The target was an HPt domain-containing protein from Herbaspirillum, with this sequence: MNDNQYQHINPEPLLEAMGGDAAACRHMFGTFAQSAPATFGRLEDAIKADDAQQVKREAHSLKSMTALVGAGPLTDMLKAIEQQSRAEPPQSAQPQLPELKKLFAAVAGEVRHYVEQVGVPH

The starting binder was a nanobody, numbered here sequentially along its chain: QVQLVESGGGMVQPGGSLRLSCAASGFTSDHYVDSWVRRAPGKGPEWVSDINPVMNSIWYADSVKGRFTISRDNAKNTLYLQMNSLKPEDTALYYCARLLFDSEGIETHWGQGTQVTVSS

Predicted starting complex, target first:
């Protein structure tokens, strides 16, 4: 059964990278669940403050985490926000914040569901 | 060319301690997770611990929590695993791994492994 039941994440790339070890893959998704919300909070605050250097730092870090869980569209949005923060002069990411929050919440919810799946197939 | 080289394995009695090292060289990305993964005889890989320097986070499998400690020496680009209160079930080939993350996906690099044997 290889159907991806999620709309916003994809465990298959990491599972393949880890040699098919489902328990290890779930542990890595747990890393996202433990750390990504705090990073997103700092990114949100940096965007609201138009702090381009901090936006660059937090978007760069969060992009790596979203790539780990296979969240393609969110990863692409974070890449764009990072590039905006590097512009001369920097471009504000405040216009993207509503969609960013919505998409992050959806991704984080699916990761939490994936990590909390107890009862590995018998 | 990138390289991970483990050392520090050996034979130890139950209750003993070992410290594993993993020297990294040739890596240019600053976005990675370093991990210790073990493979016991006849079993698949088991994720033991990870350290994410970007997120300043450390994680342990329940089976080793409280007994094992992961750390890094940034100046030496070296990952460590301090293993205390070792049990026969800790017997395995221990690998370090570096997972690189970027917009193109996930790329995993493995060391050759170092054997840990805990015998009663």

The site lay on the target's helices, where nonpolar Leu14, Met18, Met28, Met65 and Leu68 were accompanied by polar residues such as His60, Ser61 and Ser64. All structures and effects on binding described here were computed, not measured.

The first candidate, S57N+F101Q+D102E, was predicted to leave affinity about the same. In CDR2, Asn57 gained a hydrogen bond to target Ser35. In CDR3, Gln101 met target Ala67 where Phe101 had covered Ser64 and Leu68, and Glu102 made no lasting contact. Gains and losses may have cancelled, and the starting design was retained.

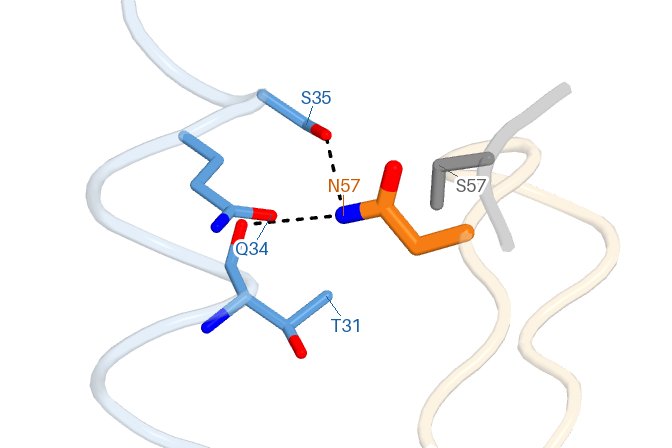
S57N near target Thr31, Gln34 and Ser35, with the old side chain gray, the new one orange and target residues blue. Only one of the repeated predictions is pictured each time, with dashes for its possible hydrogen bonds; the discussion ignores those that don't recur across predictions.

N52F+T108V showed a computed gain in affinity. Asn52 in CDR2 had lacked a stable partner, whereas Phe52 lay against target Leu68. In CDR3, Val108 settled onto target Ala17, which threonine had only grazed. Both substitutions matched nonpolar side chains to nonpolar surface, a plausible source of the gain, and both were kept.

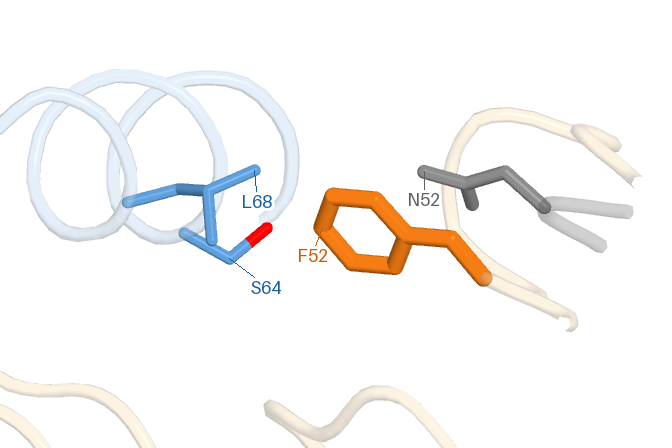
N52F beside target Ser64 and Leu68.

When H31L+D50K+W59S was introduced into the best design so far, predicted binding declined sharply. His31 in CDR1 had hydrogen-bonded to target His60, while in CDR2 Asp50 had touched target Met28 and Trp59 had covered Ala24 and His27. The candidate could not be placed reliably on the target, so the cause remained uncertain.

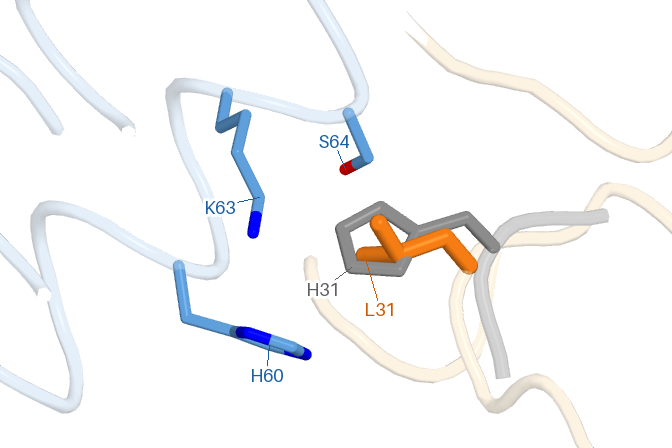
H31L with target His60, Lys63 and Ser64.

The modelled effect of H31D+P53G was improved engagement of the target. Asp31 exchanged the histidine's contacts with target His60 and Ser64 for a salt bridge to Lys63. Gly53 brushed the target where proline had made no steady contact, and the binder shifted. Charge pairing and a more flexible CDR2 may both have helped, and the pair was carried forward.

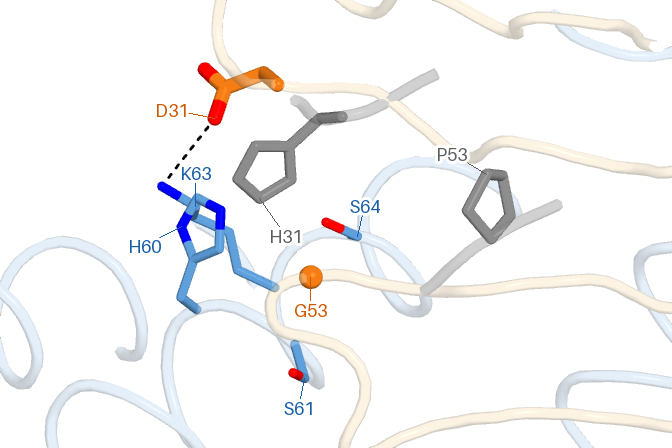
H31D+P53G with target His60, Ser61, Lys63 and Ser64.

Carrying D34E+N56G+S57T, the binder was expected to attach more firmly. Ser57 had hydrogen-bonded to target Thr39; Thr57 also bonded to Arg42 and Ser61 and rested against Met65, consistent with threonine offering a methyl group beside its hydroxyl. Gly56 gave up the asparagine's bonds to target Arg42, Glu58 and Ser61, perhaps making room for its neighbour. Binder position 34 had no stable contact before or after. All three substitutions joined the best design so far.

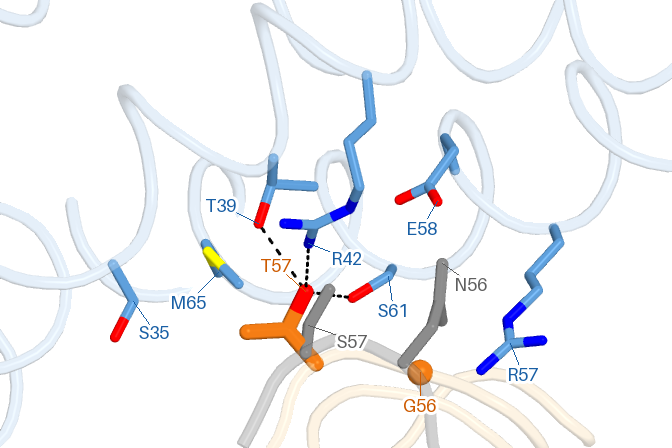
N56G+S57T among target Thr39, Arg42, Glu58, Ser61 and Met65.

F52N+T57S made for a much worse binder in the prediction. Phe52 had by now come to lie against target Thr31 and Met65, with a backbone hydrogen bond involving Ser61, and Asn52 kept none of this. Ser57 bonded to target Ser35 instead of the threonine's partners, the binder moved, and its Asp31 lost the salt bridge.

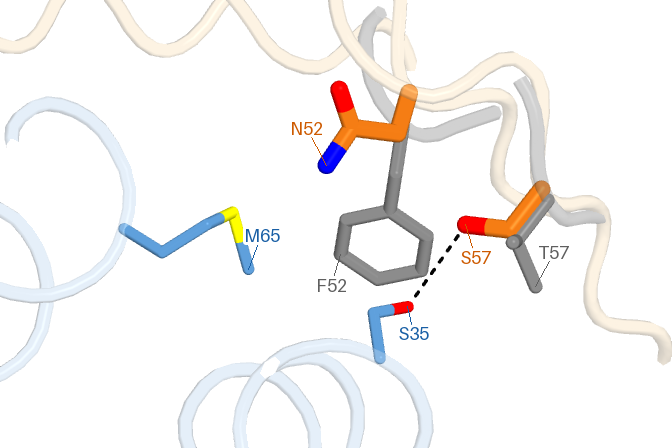
F52N+T57S near target Ser35 and Met65, with the old binder laid onto the new pose.

In silico, F52D+V54L lowered affinity greatly, and no dependable binding arrangement emerged. Binder Val54 had only skimmed target His60, so the likelier cause was replacing the Phe52 ring with a charge that is costly to bury beside target Met65, although the substitutions were not separated.

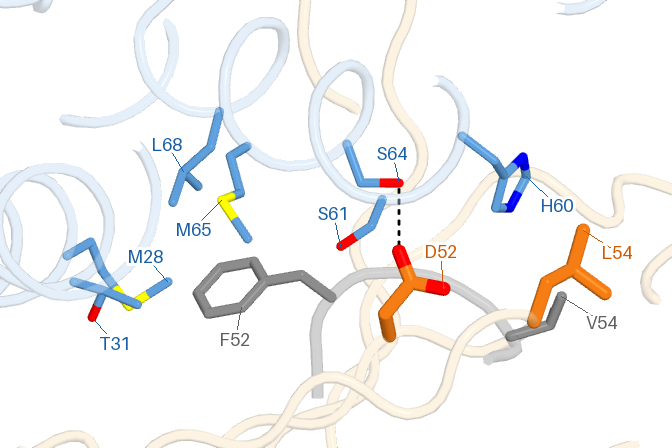
F52D+V54L with target Thr31, His60, Ser61 and Met65.

D31H+G53P+T57S, which restored three starting residues, gave a large loss in computed affinity. His31 touched target Lys63 and Ser64 but offered no negative charge, Pro53 made no lasting contact, and Ser57 bonded to target Thr31 as the binder shifted. The residues removed had probably supported one binding orientation together.

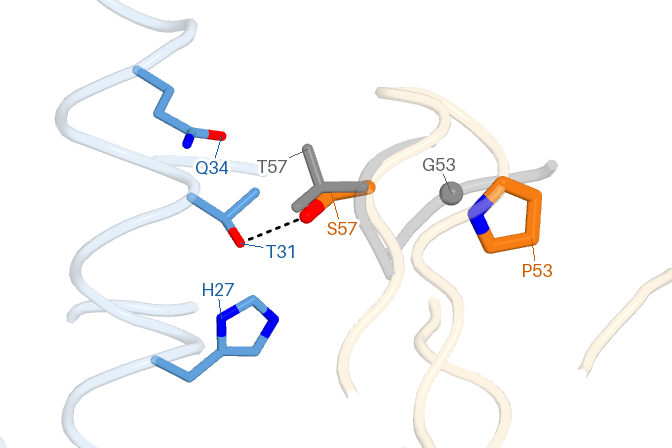
G53P+T57S with target His27, Thr31 and Gln34, the old binder superimposed on the new pose.

With D30Y+M55T+I106T, predicted binding fell steeply. Ile106 in CDR3 had spanned target Pro13, Leu14, Ala17 and Leu68, a nonpolar patch of which the smaller, more polar threonine held only Ala17. Tyr30 lost the backbone hydrogen bond with target His60, while binder position 55 remained marginal. The binder also moved and broke its salt bridge, so several losses may have combined.

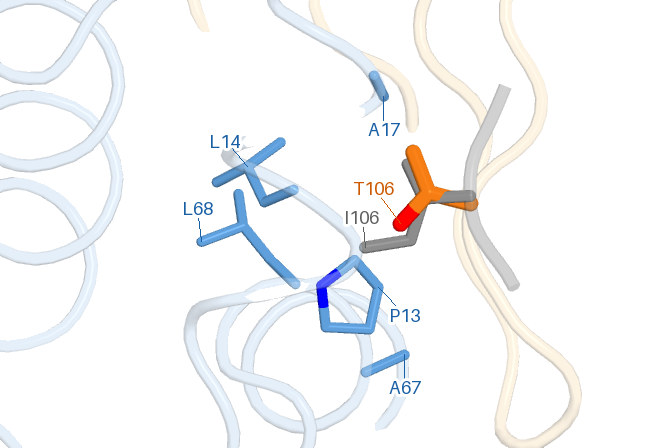
I106T against target Pro13, Leu14, Ala17 and Leu68.

The effect of V33I+T57S+E107Q was reduced engagement in the model. Ser57 kept the bonds to target Thr39 and Arg42 but let go of Ser61 and Met65. Ile33 in CDR1 met target Ser64 and Leu68 as valine had, and Gln107 lost only a glancing contact with target Ala17. Elsewhere, binder Leu99 parted from target Met18 and Met28, suggesting looser nonpolar packing.

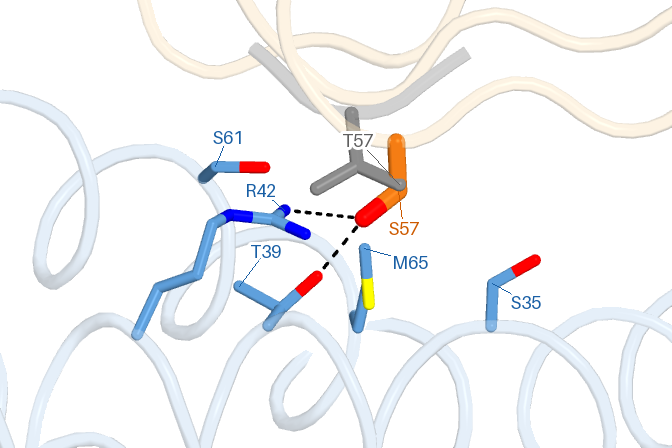
T57S with target Thr39, Arg42, Ser61 and Met65.

Bearing V54T+F101L+V108G, the binder was expected to hold less firmly. Gly108 had no side chain to replace valine's packing against target Ala17 and Met18. Leu101 retained target Ser64 and Ala67 but traded Lys63 for Leu68. Thr54 gained a backbone hydrogen bond with target His60 as binder Asp30 lost one. Reduced nonpolar bulk in CDR3 was a reasonable explanation.

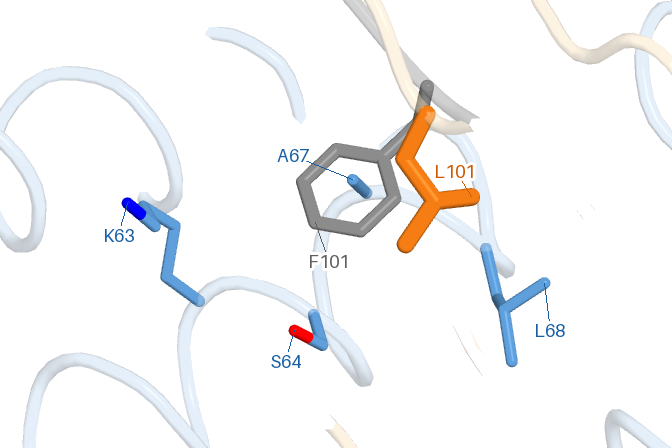
F101L beside target Lys63, Ser64, Ala67 and Leu68.

V33I+T57S made for a worse predicted binder, so the earlier decline had not required E107Q. Ile33 again kept valine's partners, while Ser57 lost the packing against target Met65 and part of the bonding to Ser61. Binder Leu99 withdrew from target Met18, Met28 and Leu68, possibly crowded by the larger isoleucine.

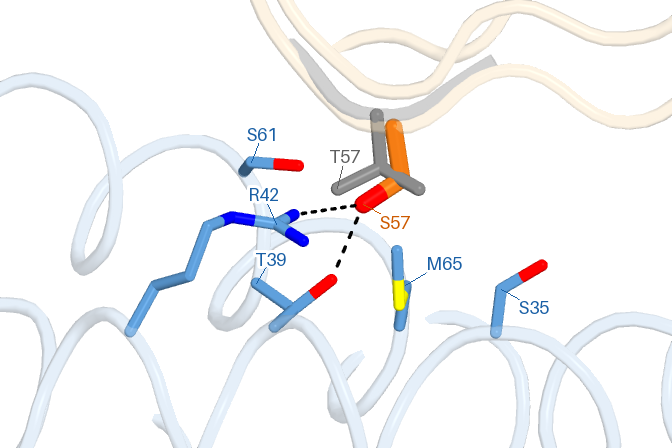
T57S near target Ser35, Thr39, Arg42, Ser61 and Met65.

In silico, V33I+V54I+T57S lowered affinity severely. Ser57 preserved the threonine's hydrogen bonds, but its packing on target Met65 was absent, as were the same Leu99 contacts. Comparison with the previous candidate implicated V54I in the further drop. The contacts did not explain why, since Ile54, like valine, merely grazed target His60.

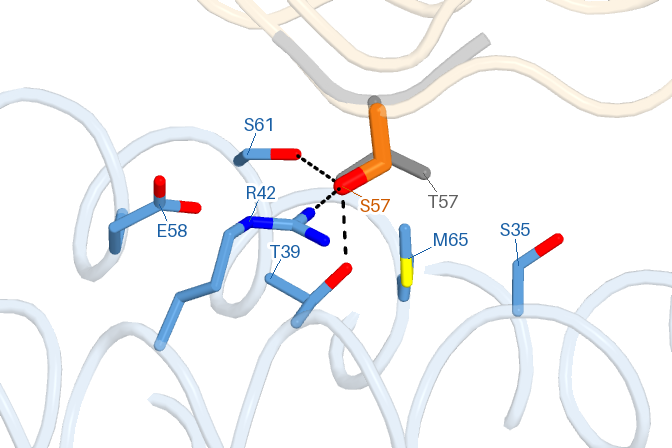
T57S among target Thr39, Arg42, Glu58, Ser61 and Met65.

V33I+F52N+V54I showed a large computed loss in affinity. Asn52 scarcely reached target Thr31 and Met65. In a shifted arrangement, Ile33 moved to target Met28, and Ile54 lay against target Ser61, Ser64 and Met65. This new packing apparently could not make up for the missing ring, the broken salt bridge and the lost bond from Thr57 to target Thr39.

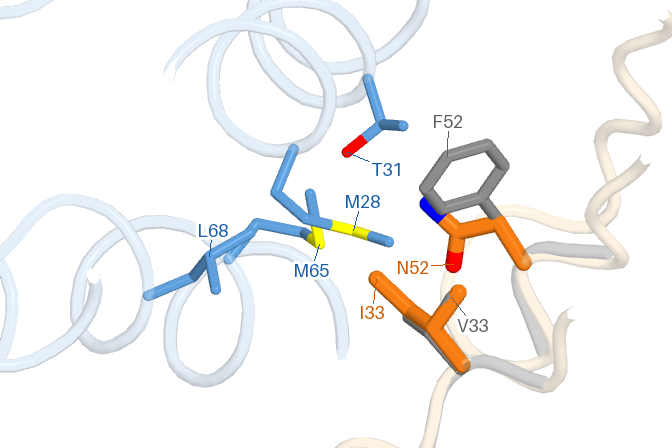
V33I+F52N with target Met28, Thr31, Met65 and Leu68, the old binder overlaid on the new pose.

When D50F+F101Y was introduced, modelled binding declined sharply. Phe50 replaced the aspartate's hydrogen bond to target His27 with packing on Met28, while framework Trp47 lost both of those target residues. Tyr101 kept the phenylalanine's contacts and added a hydrogen bond to target Ser64. Displacement of Trp47 by Phe50 was thus the more plausible cause, though it was not isolated.

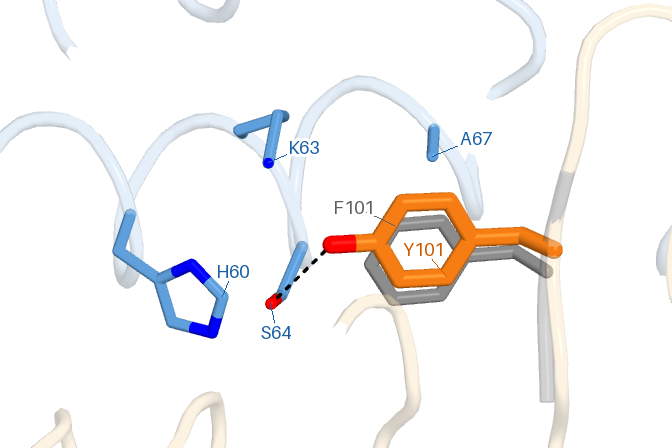
F101Y beside target His60, Lys63, Ser64 and Ala67.

The predicted effect of F52W+F101P was greatly reduced engagement. Trp52 added target Met28 and Leu68 to its packing, but both it and Thr57 lacked the former backbone bonds with target Ser61. Pro101 gave up target Lys63 and Ser64 while gaining Leu68. The larger ring may have disturbed CDR2, and proline may have distorted CDR3.

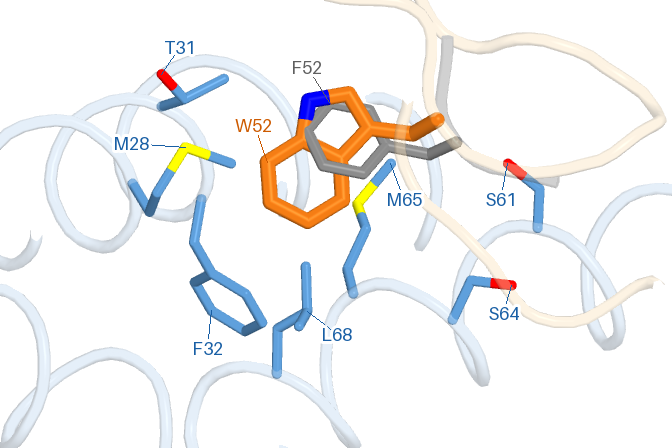
F52W among target Met28, Thr31, Ser61, Met65 and Leu68.

The best design overall was therefore H31D+D34E+N52F+P53G+N56G+S57T+T108V, predicted to bind far better than the start and with a confidently modelled interface. Its sequence was: QVQLVESGGGMVQPGGSLRLSCAASGFTSDDYVESWVRRAPGKGPEWVSDIFGVMGTIWYADSVKGRFTISRDNAKNTLYLQMNSLKPEDTALYYCARLLFDSEGIEVHWGQGTQVTVSS

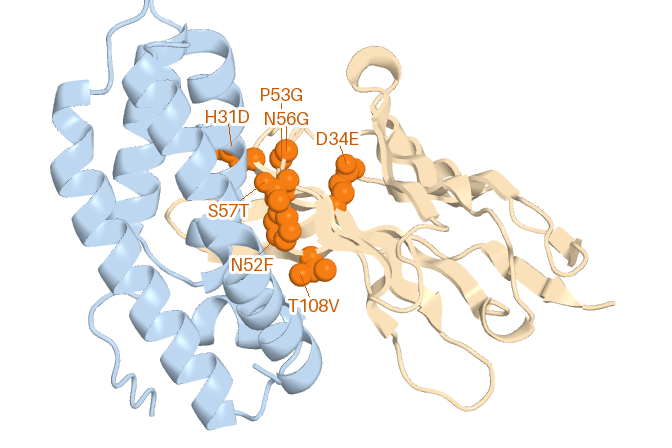
The final complex, with the target pale blue, the binder pale orange and side chains that differ from the start as orange spheres.

Taken together, the predictions favored nonpolar packing supported by well-placed polar groups. In CDR2, they preferred phenylalanine at 52 against target Thr31 and Met65, and threonine at 57 bonding to target Thr39, Arg42 and Ser61, accompanied by glycines at 53 and 56. Aspartates at binder positions 31 and 50 suited target Lys63 and His27, respectively. The binder's Val33, Trp47, Leu99, Ile106 and Val108 covered the nonpolar surface around target Ala17, Met18, Met28 and Leu68, with its Trp59 and Phe101 adding aromatic contacts.

The predictions disfavored candidates with polar or larger residues at binder position 52, serine at 57, isoleucine at 33 or 54, bulky replacements at 50, or smaller side chains at 106 and 108. Because substitutions were made in groups, these preferences were largely inferences, but added contacts repeatedly failed to improve predicted binding when the existing packing and hydrogen bonds were disturbed.